# Substitutions in an antibody Fv against a C40 family peptidase

A helical lysine, met by both antibody chains, marks this site on the C40 family peptidase from *Clostridium perfringens*. All structures and changes in binding described here are computed, not measured.

Target: SSVTTWSLLELGRAVPPSEMKRGDLLFFDTAGRNGHVGIWLGDGKFLNDSSSKGVSIGDLNSPYWKSNFNGNVRRIIE

Starting Fv: VH: QVQLVQSGAEVKKPGASVKVSCKASGYDFTTHYLHWVRQAPGQGLEWMGETGIFENKATYNEKFKGKATMTRDTSTSTAYMELSSLRSEDTAVYYCTIFYSSSGYKAYWGQGTLVTVSS VL: DIVMTQTPLSLSVTPGQPASISCRSSQSLLDSEGDNWLEWYLQKPGQSPKLLIYKASNRASGVPDRFSGSGSGTDFTLKISRVEAEDVGVYYCFQWRQTPYTFGQGTKLEIK

Structure prediction before any mutation:
């Protein structure tokens, strides 16, 4: 079965971006509203996973990610 | 609707400091980077730095490190920029701004705060 | 630092005529996703800057279609197909591809 980024928004609890910790999920509007998710690593970095390109490190300080971040953060792991 | 409202004009003497405020409304203050831009009289625009949305960190244009200190208070949705050791060349209009994002397809600017440094 | 160079620095245009402003960056503004992080702003007399164009060629919300942007990499152009009296002000190109973010010198547009 497939898990959509929208279903991931219902997991865990909402976290303000200013309180993000390693392991939190960040949501982006790069493929439509909440169309992409990353895993926060701290210090501006997040794990970026693409089915076509594999895992890479995204930088929230870059204009691409900065402009597409929508403020949704979920904490799954306490 | 989104607004950035800045504190009023200031007149200061050389050597003093000033703290300019920028109050945000109409959106979630914690979801966008906030930037400061200056414009000296009759001159162009110059980016000074930004406050991010995580770890309460600021990133400065190297030209303004030591001159400017940028902070945020998320409980009041207000950003601040303090300028220290003011000199006459610090006379300028200072803007706060939020850049384009895919959520709105537009940018937002404060009305500007004139800081005048004169003896 | 990325240096942004605008030409011309001033323009005097008869209403109804086209205008064109060039912006050249000292480094490419194109990122690995294919986006150019180049914007155009208009600052009307006595006002804060307003965004006209984002990502080189996209009109911001509410901007009339007589404004268009083009270019990629290091060379960018803003065109106004038919200049109106309300278009008076200073036009700036702006890059936020990398810090420090930088503006061009500005192009002052006046009505002849």

Binder residues carry HC (heavy chain) or LC (light chain); residues without a prefix belong to the target. Numbering is sequential along each chain.

## HC I53K/F54L/S102T

HC I53 lies against F69 and bonds to the S18 backbone, HC F54 covers W40, G44 and L60, and HC S102 hydrogen-bonds to S67 and N68. With all three replaced, predicted binding is weaker than for the start.

The Fv docks differently: HC K53 bonds to the S67 and F69 backbones, HC L54 only grazes N70, and HC T102 has no steady partner. Lost hydrophobic packing may explain the move.

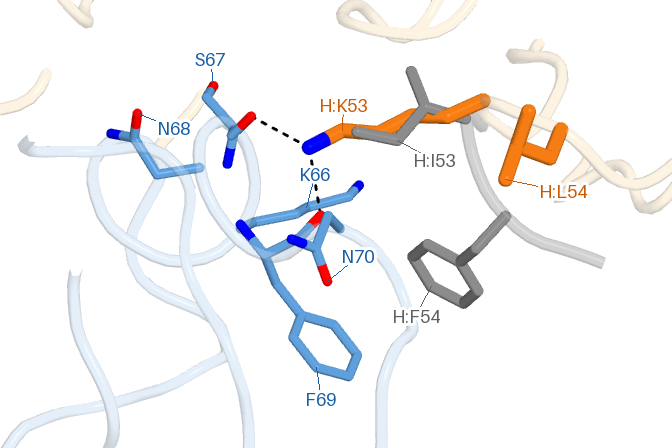
HC I53K/F54L near target residues K66 to N70 (blue), with old side chains gray, new ones orange and the old binder overlaid on the new pose. In every panel, a dashed line is a polar contact in that particular model; the text counts only contacts that most of the models share.

## HC K57Y/Y100I

HC K57 has no lasting contact, while HC Y100 rests on S67. Predicted binding comes out weaker.

HC Y57 reaches N61, but HC I100 leaves S67. Although HC S101 gains a bond to the S67 backbone, HC S102 loses its own, apparently a poor trade.

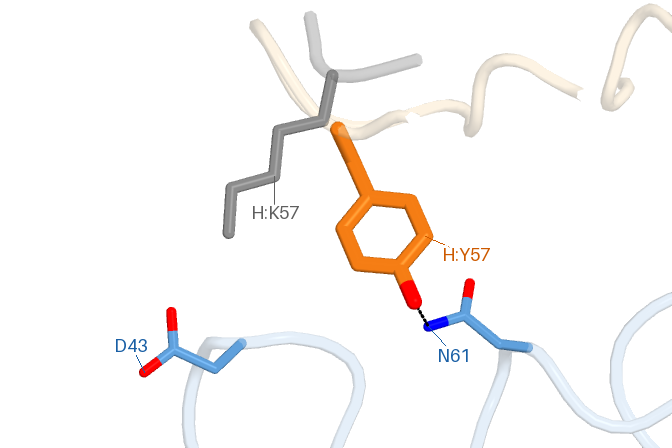
HC K57Y beside D43 and N61.

## HC Y33R/F54Y

HC Y33 bonds to N61 and leans on K66; HC F54 occupies the W40 patch. This candidate's predicted binding is much weaker.

No reliable pose emerges. Arginine beside K66 could be repelled, though neither substitution is tested alone.

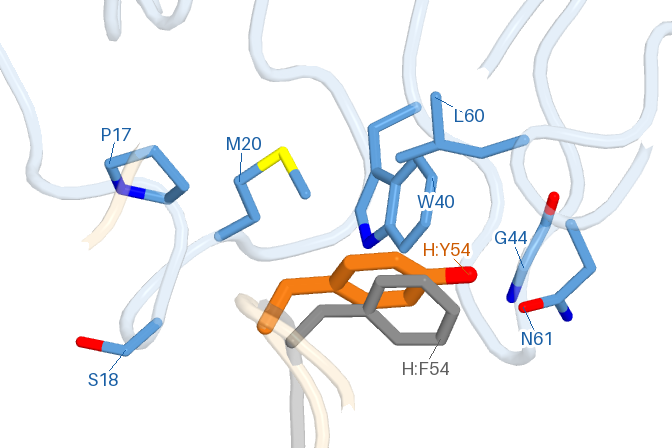
HC F54Y overlaid on the earlier pose, near W40, G44, L60 and N61.

## HC F54L/S101T/S102Q

These substitutions replace the ring on W40, a serine brushing S67 and the serine bonded to S67 and N68. The result is weaker predicted binding.

HC L54 meets S18 instead of the W40 patch, and HC T101 still only brushes S67. HC Q102 keeps the backbone pairing with S67 but merely touches N68. Leucine may lack the broad face the patch suits.

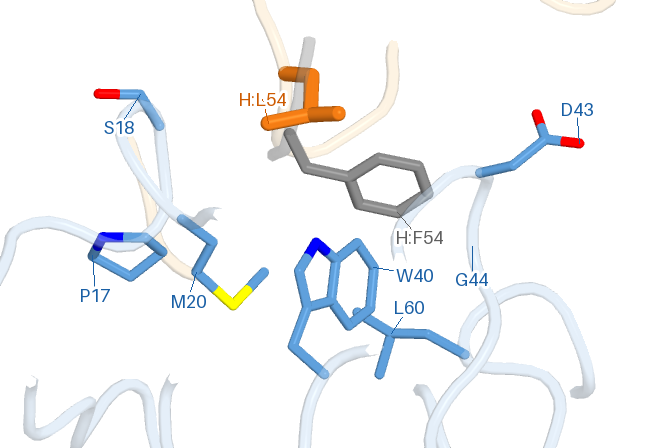
HC F54L with S18, W40, G44 and L60.

## HC T30N/F54Y/E55G/S101F

HC T30 and HC S101 skim P17 and S67 respectively, HC F54 meets W40, and HC E55 sits near the similarly charged D43. Predicted binding is far weaker.

Without a dependable pose, contacts cannot explain this. Glycine removes a possible repulsion but may loosen CDR-H2.

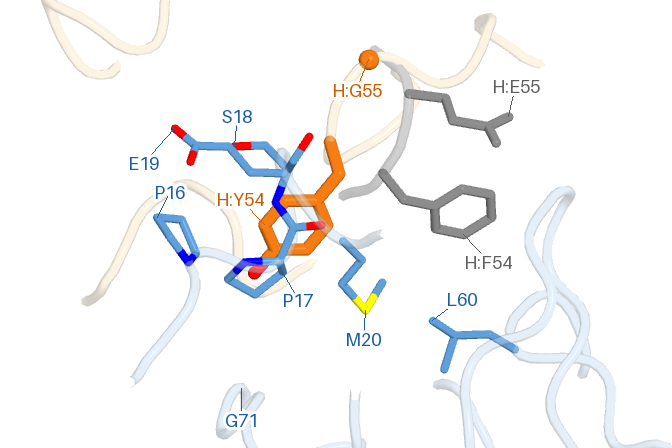
HC F54Y/E55G overlaid on the earlier pose, near P17, S18, M20 and L60.

## HC E55N/K57A and LC W96F/R97V

HC E55 neighbours D43, and HC K57 has no steady partner. LC W96 presses on P63 and K66, while LC R97 grazes P63. Together the substitutions make predicted binding much weaker.

The docking is uncertain. Shrinking LC W96, the most engaged of these residues, is a plausible cause.

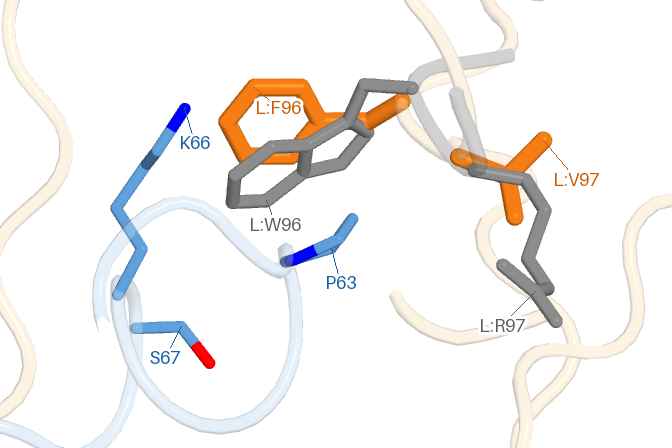
LC W96F/R97V with P63, K66 and S67.

## HC S101N/S102G and LC W37Y/R97K

HC S102 bonds to S67 and N68, and LC W37 spans P63, Y64 and S67. HC S101 and LC R97 only skim this helix. Binding is predicted to be weaker.

HC G102 loses the hydrogen bonds, LC Y37 retains only P63, and the other two remain marginal. A looser hold on the helix probably accounts for the decline.

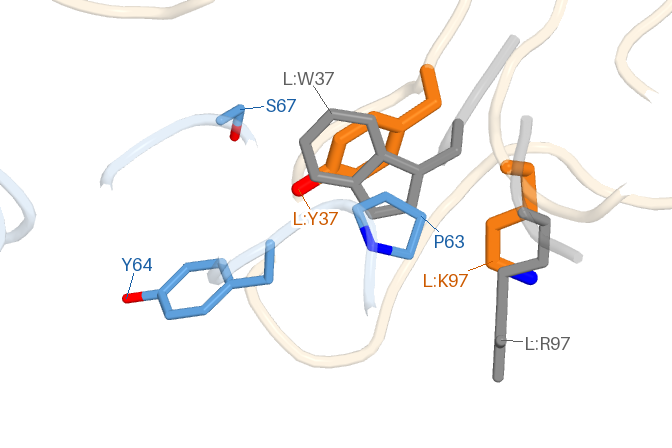
LC W37Y/R97K with P63, Y64 and S67.

## HC Y33L/E55R and LC W96L

HC Y33 and LC W96 both lie against K66, and HC E55 is close to D43. Much weaker predicted binding follows, leaving the start as the running best.

No pose is trustworthy. Any attraction between arginine and D43 seems unable to offset removing both rings from the lysine.

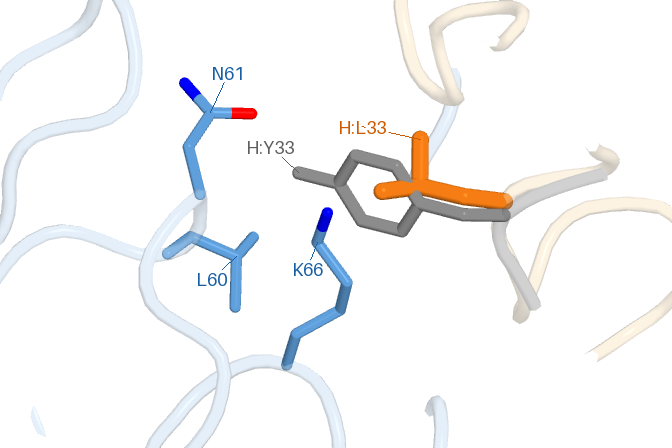
HC Y33L overlaid on the earlier pose, near L60, N61 and K66.

## HC T30D/S102T and LC R97S

HC T30 hardly reaches P17, LC R97 grazes P63, and HC S102 bonds to S67 and N68. Predicted binding is stronger, and this candidate becomes the running best.

HC D30 settles against P17, HC T102 preserves the hydroxyl and hydrogen bonds of serine, and LC S97 stays peripheral. Closer contact with P17 may help, but its share is not isolated.

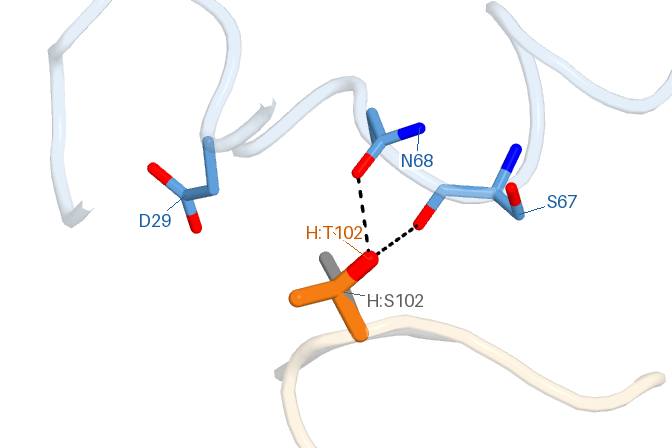
HC S102T with D29, S67 and N68.

## HC D30T/I53P

In the running best, HC D30 rests on P17, while HC I53 touches L60 and F69 and pairs with the S18 backbone. Predicted binding becomes far weaker.

The pose shifts: HC T30 disengages, HC P53 only skims S18, and HC T102 loses its bonds to S67 and N68. Proline lacks an amide hydrogen and restricts the backbone, which could distort CDR-H2.

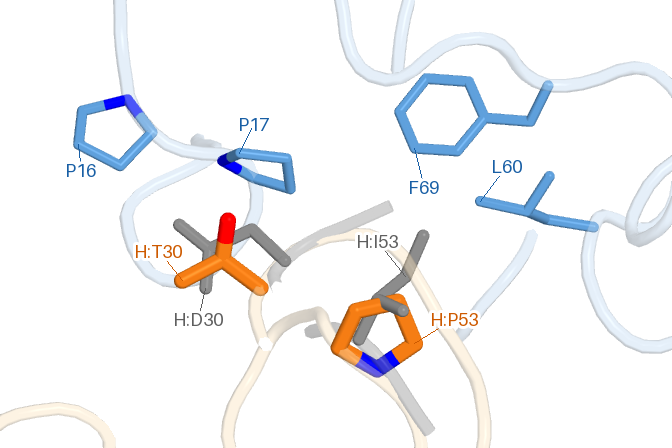
HC D30T/I53P with P16, P17, L60 and F69.

## HC Y33D/E55W/T102N and LC E33N

HC Y33 engages L60, N61 and K66, and HC E55 brushes S18. HC T102 bonds to S67 and N68, and LC E33 meets Y64. For this candidate, predicted binding is much weaker.

Its placement is unresolved. Losing the ring against K66 is one possible cause among several.

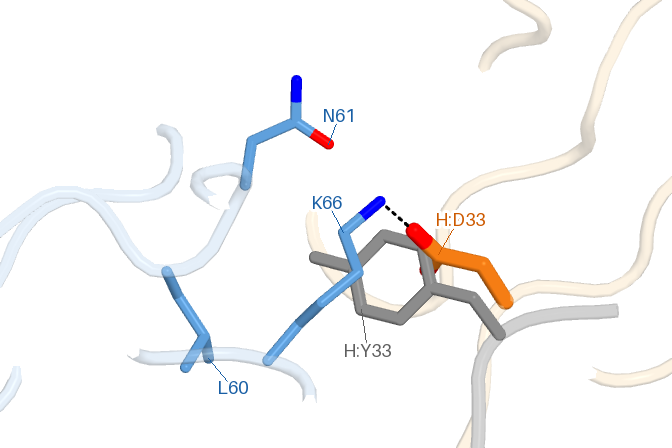
HC Y33D with L60, N61 and K66.

## LC D31R/Y101G

LC D31 lightly touches Y64, and LC Y101 hydrogen-bonds to K66. The pair leaves predicted binding far weaker.

No convincing pose forms. Glycine cannot supply the tyrosine's hydroxyl or bulk, so K66 probably loses a partner; the added positive charge may also matter.

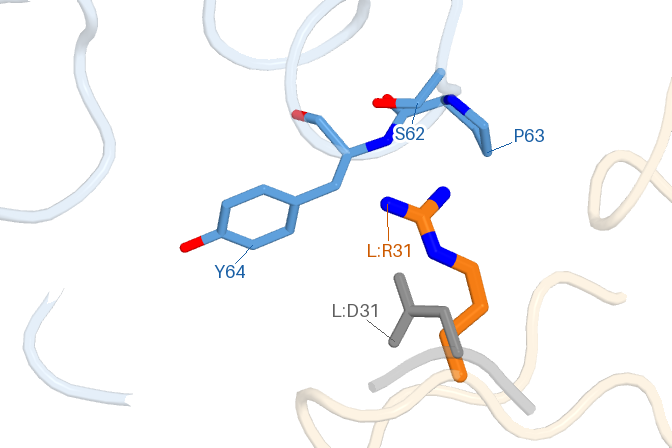
LC D31R overlaid on the earlier pose, near S62, P63 and Y64.

## HC H32R/F54Y

HC H32 makes no persistent contact, while HC F54 covers W40, D43, G44 and L60. Stronger predicted binding results, and both substitutions join the running best.

The longer HC R32 bonds to the F69 backbone. HC Y54 keeps most of the packing and adds a bond to N61. These gains apparently outweigh the lost bond between HC T102 and N68. The earlier setbacks involving HC F54Y may therefore reflect its accompanying substitutions.

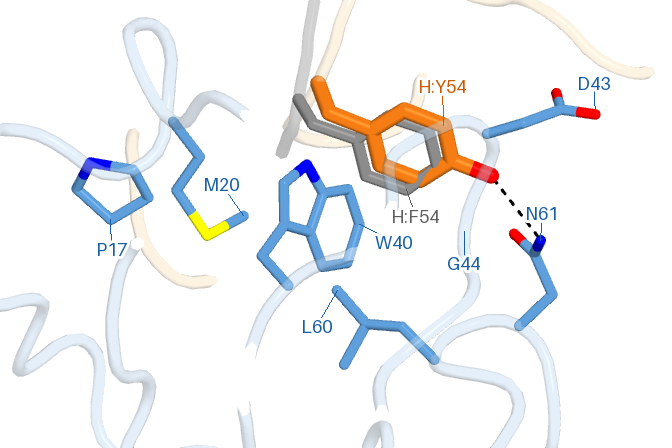
HC F54Y with W40, D43, G44, L60 and N61.

## HC T31R/Y33S/T102D

HC T31 sits on G71, HC Y33 engages N61 and K66, and HC T102 bonds to S67 and touches N68. Predicted binding is weaker than for the running best.

HC R31 adds bonds to N70 and N72, HC D102 stays paired with S67, and HC S103 gains bonds to S67 and F69. However, HC S33 scarcely reaches K66, LC W96 leaves it, and HC Y54 and HC Y100 lose some packing. The added hydrogen bonds seem not to replace aromatic contact.

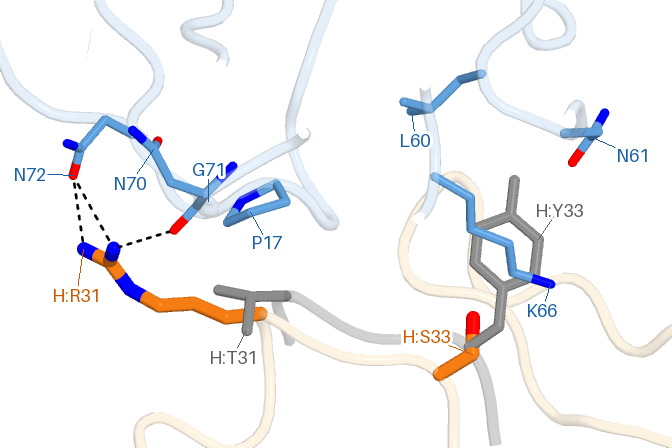
HC T31R/Y33S with N61, K66, N70, G71 and N72.

## HC D28Q/Y33F/S101W and LC E33V

HC D28 has no steady partner, and HC Y33 bonds to N61 while leaning on K66. HC S101 rests on S67, and LC E33 on Y64. Binding is predicted to be stronger, so all four substitutions are kept.

HC F33 gives up N61 but stays against K66, suggesting that the ring matters more than the hydroxyl. HC W101 and LC V33 offer their existing partners more nonpolar surface, and HC Q28 grazes P17. Elsewhere, HC E55 bonds to the D43 backbone and HC T102 regains its bond to N68. No single substitution can be credited.

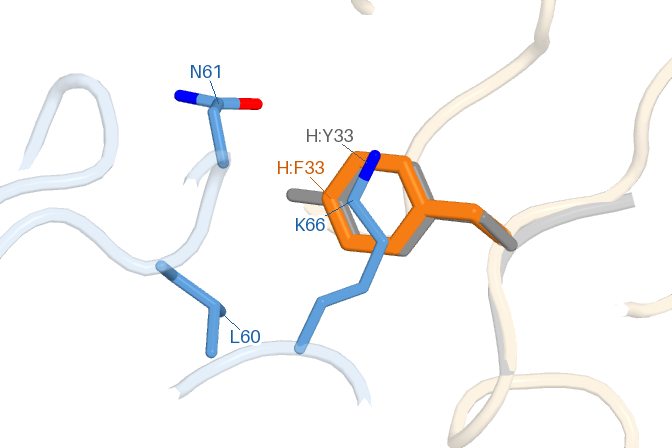
HC Y33F with L60, N61 and K66.

## The resulting design

This last candidate is the overall best, with a confidently modelled interface and much stronger predicted binding than the start. It carries HC D28Q/T30D/H32R/Y33F/F54Y/S101W/S102T and LC E33V/R97S.

Final Fv: VH: QVQLVQSGAEVKKPGASVKVSCKASGYQFDTRFLHWVRQAPGQGLEWMGETGIYENKATYNEKFKGKATMTRDTSTSTAYMELSSLRSEDTAVYYCTIFYWTSGYKAYWGQGTLVTVSS VL: DIVMTQTPLSLSVTPGQPASISCRSSQSLLDSVGDNWLEWYLQKPGQSPKLLIYKASNRASGVPDRFSGSGSGTDFTLKISRVEAEDVGVYYCFQWSQTPYTFGQGTKLEIK

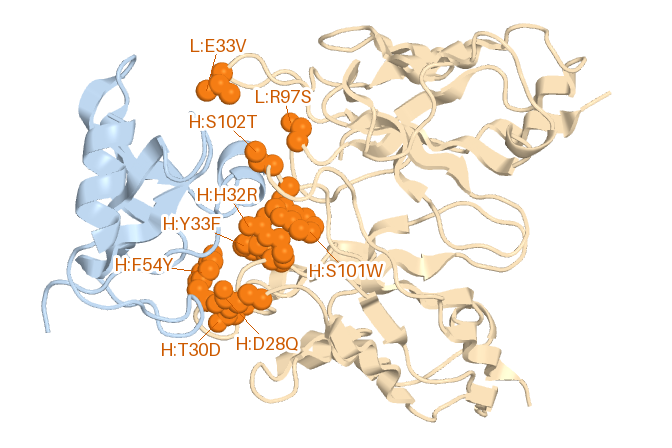
The final complex, with the target pale blue, the binder pale orange and side chains that differ from the start as orange spheres.

## What this target wants

The predictions favor enclosing K66 with aromatic rings at HC 33 and LC 96, a salt bridge from HC E50 and a hydrogen bond from LC Y101. Along the same helix, they favor broad rings at LC 37 and HC 100, plus a small hydroxyl side chain at HC 102 for S67 and N68.

Beyond the helix, they favor hydrophobic HC I53 against L60 and F69, and phenylalanine or tyrosine at HC 54 against W40. HC D30 beside P17 and HC R32 reaching the F69 backbone appear useful additions.

Because substitutions always come in groups, these preferences remain inferences. The predictions argue against removing the rings around K66, shrinking HC 54 or LC 37, and placing proline at HC 53 or glycine at HC 102 or LC 101.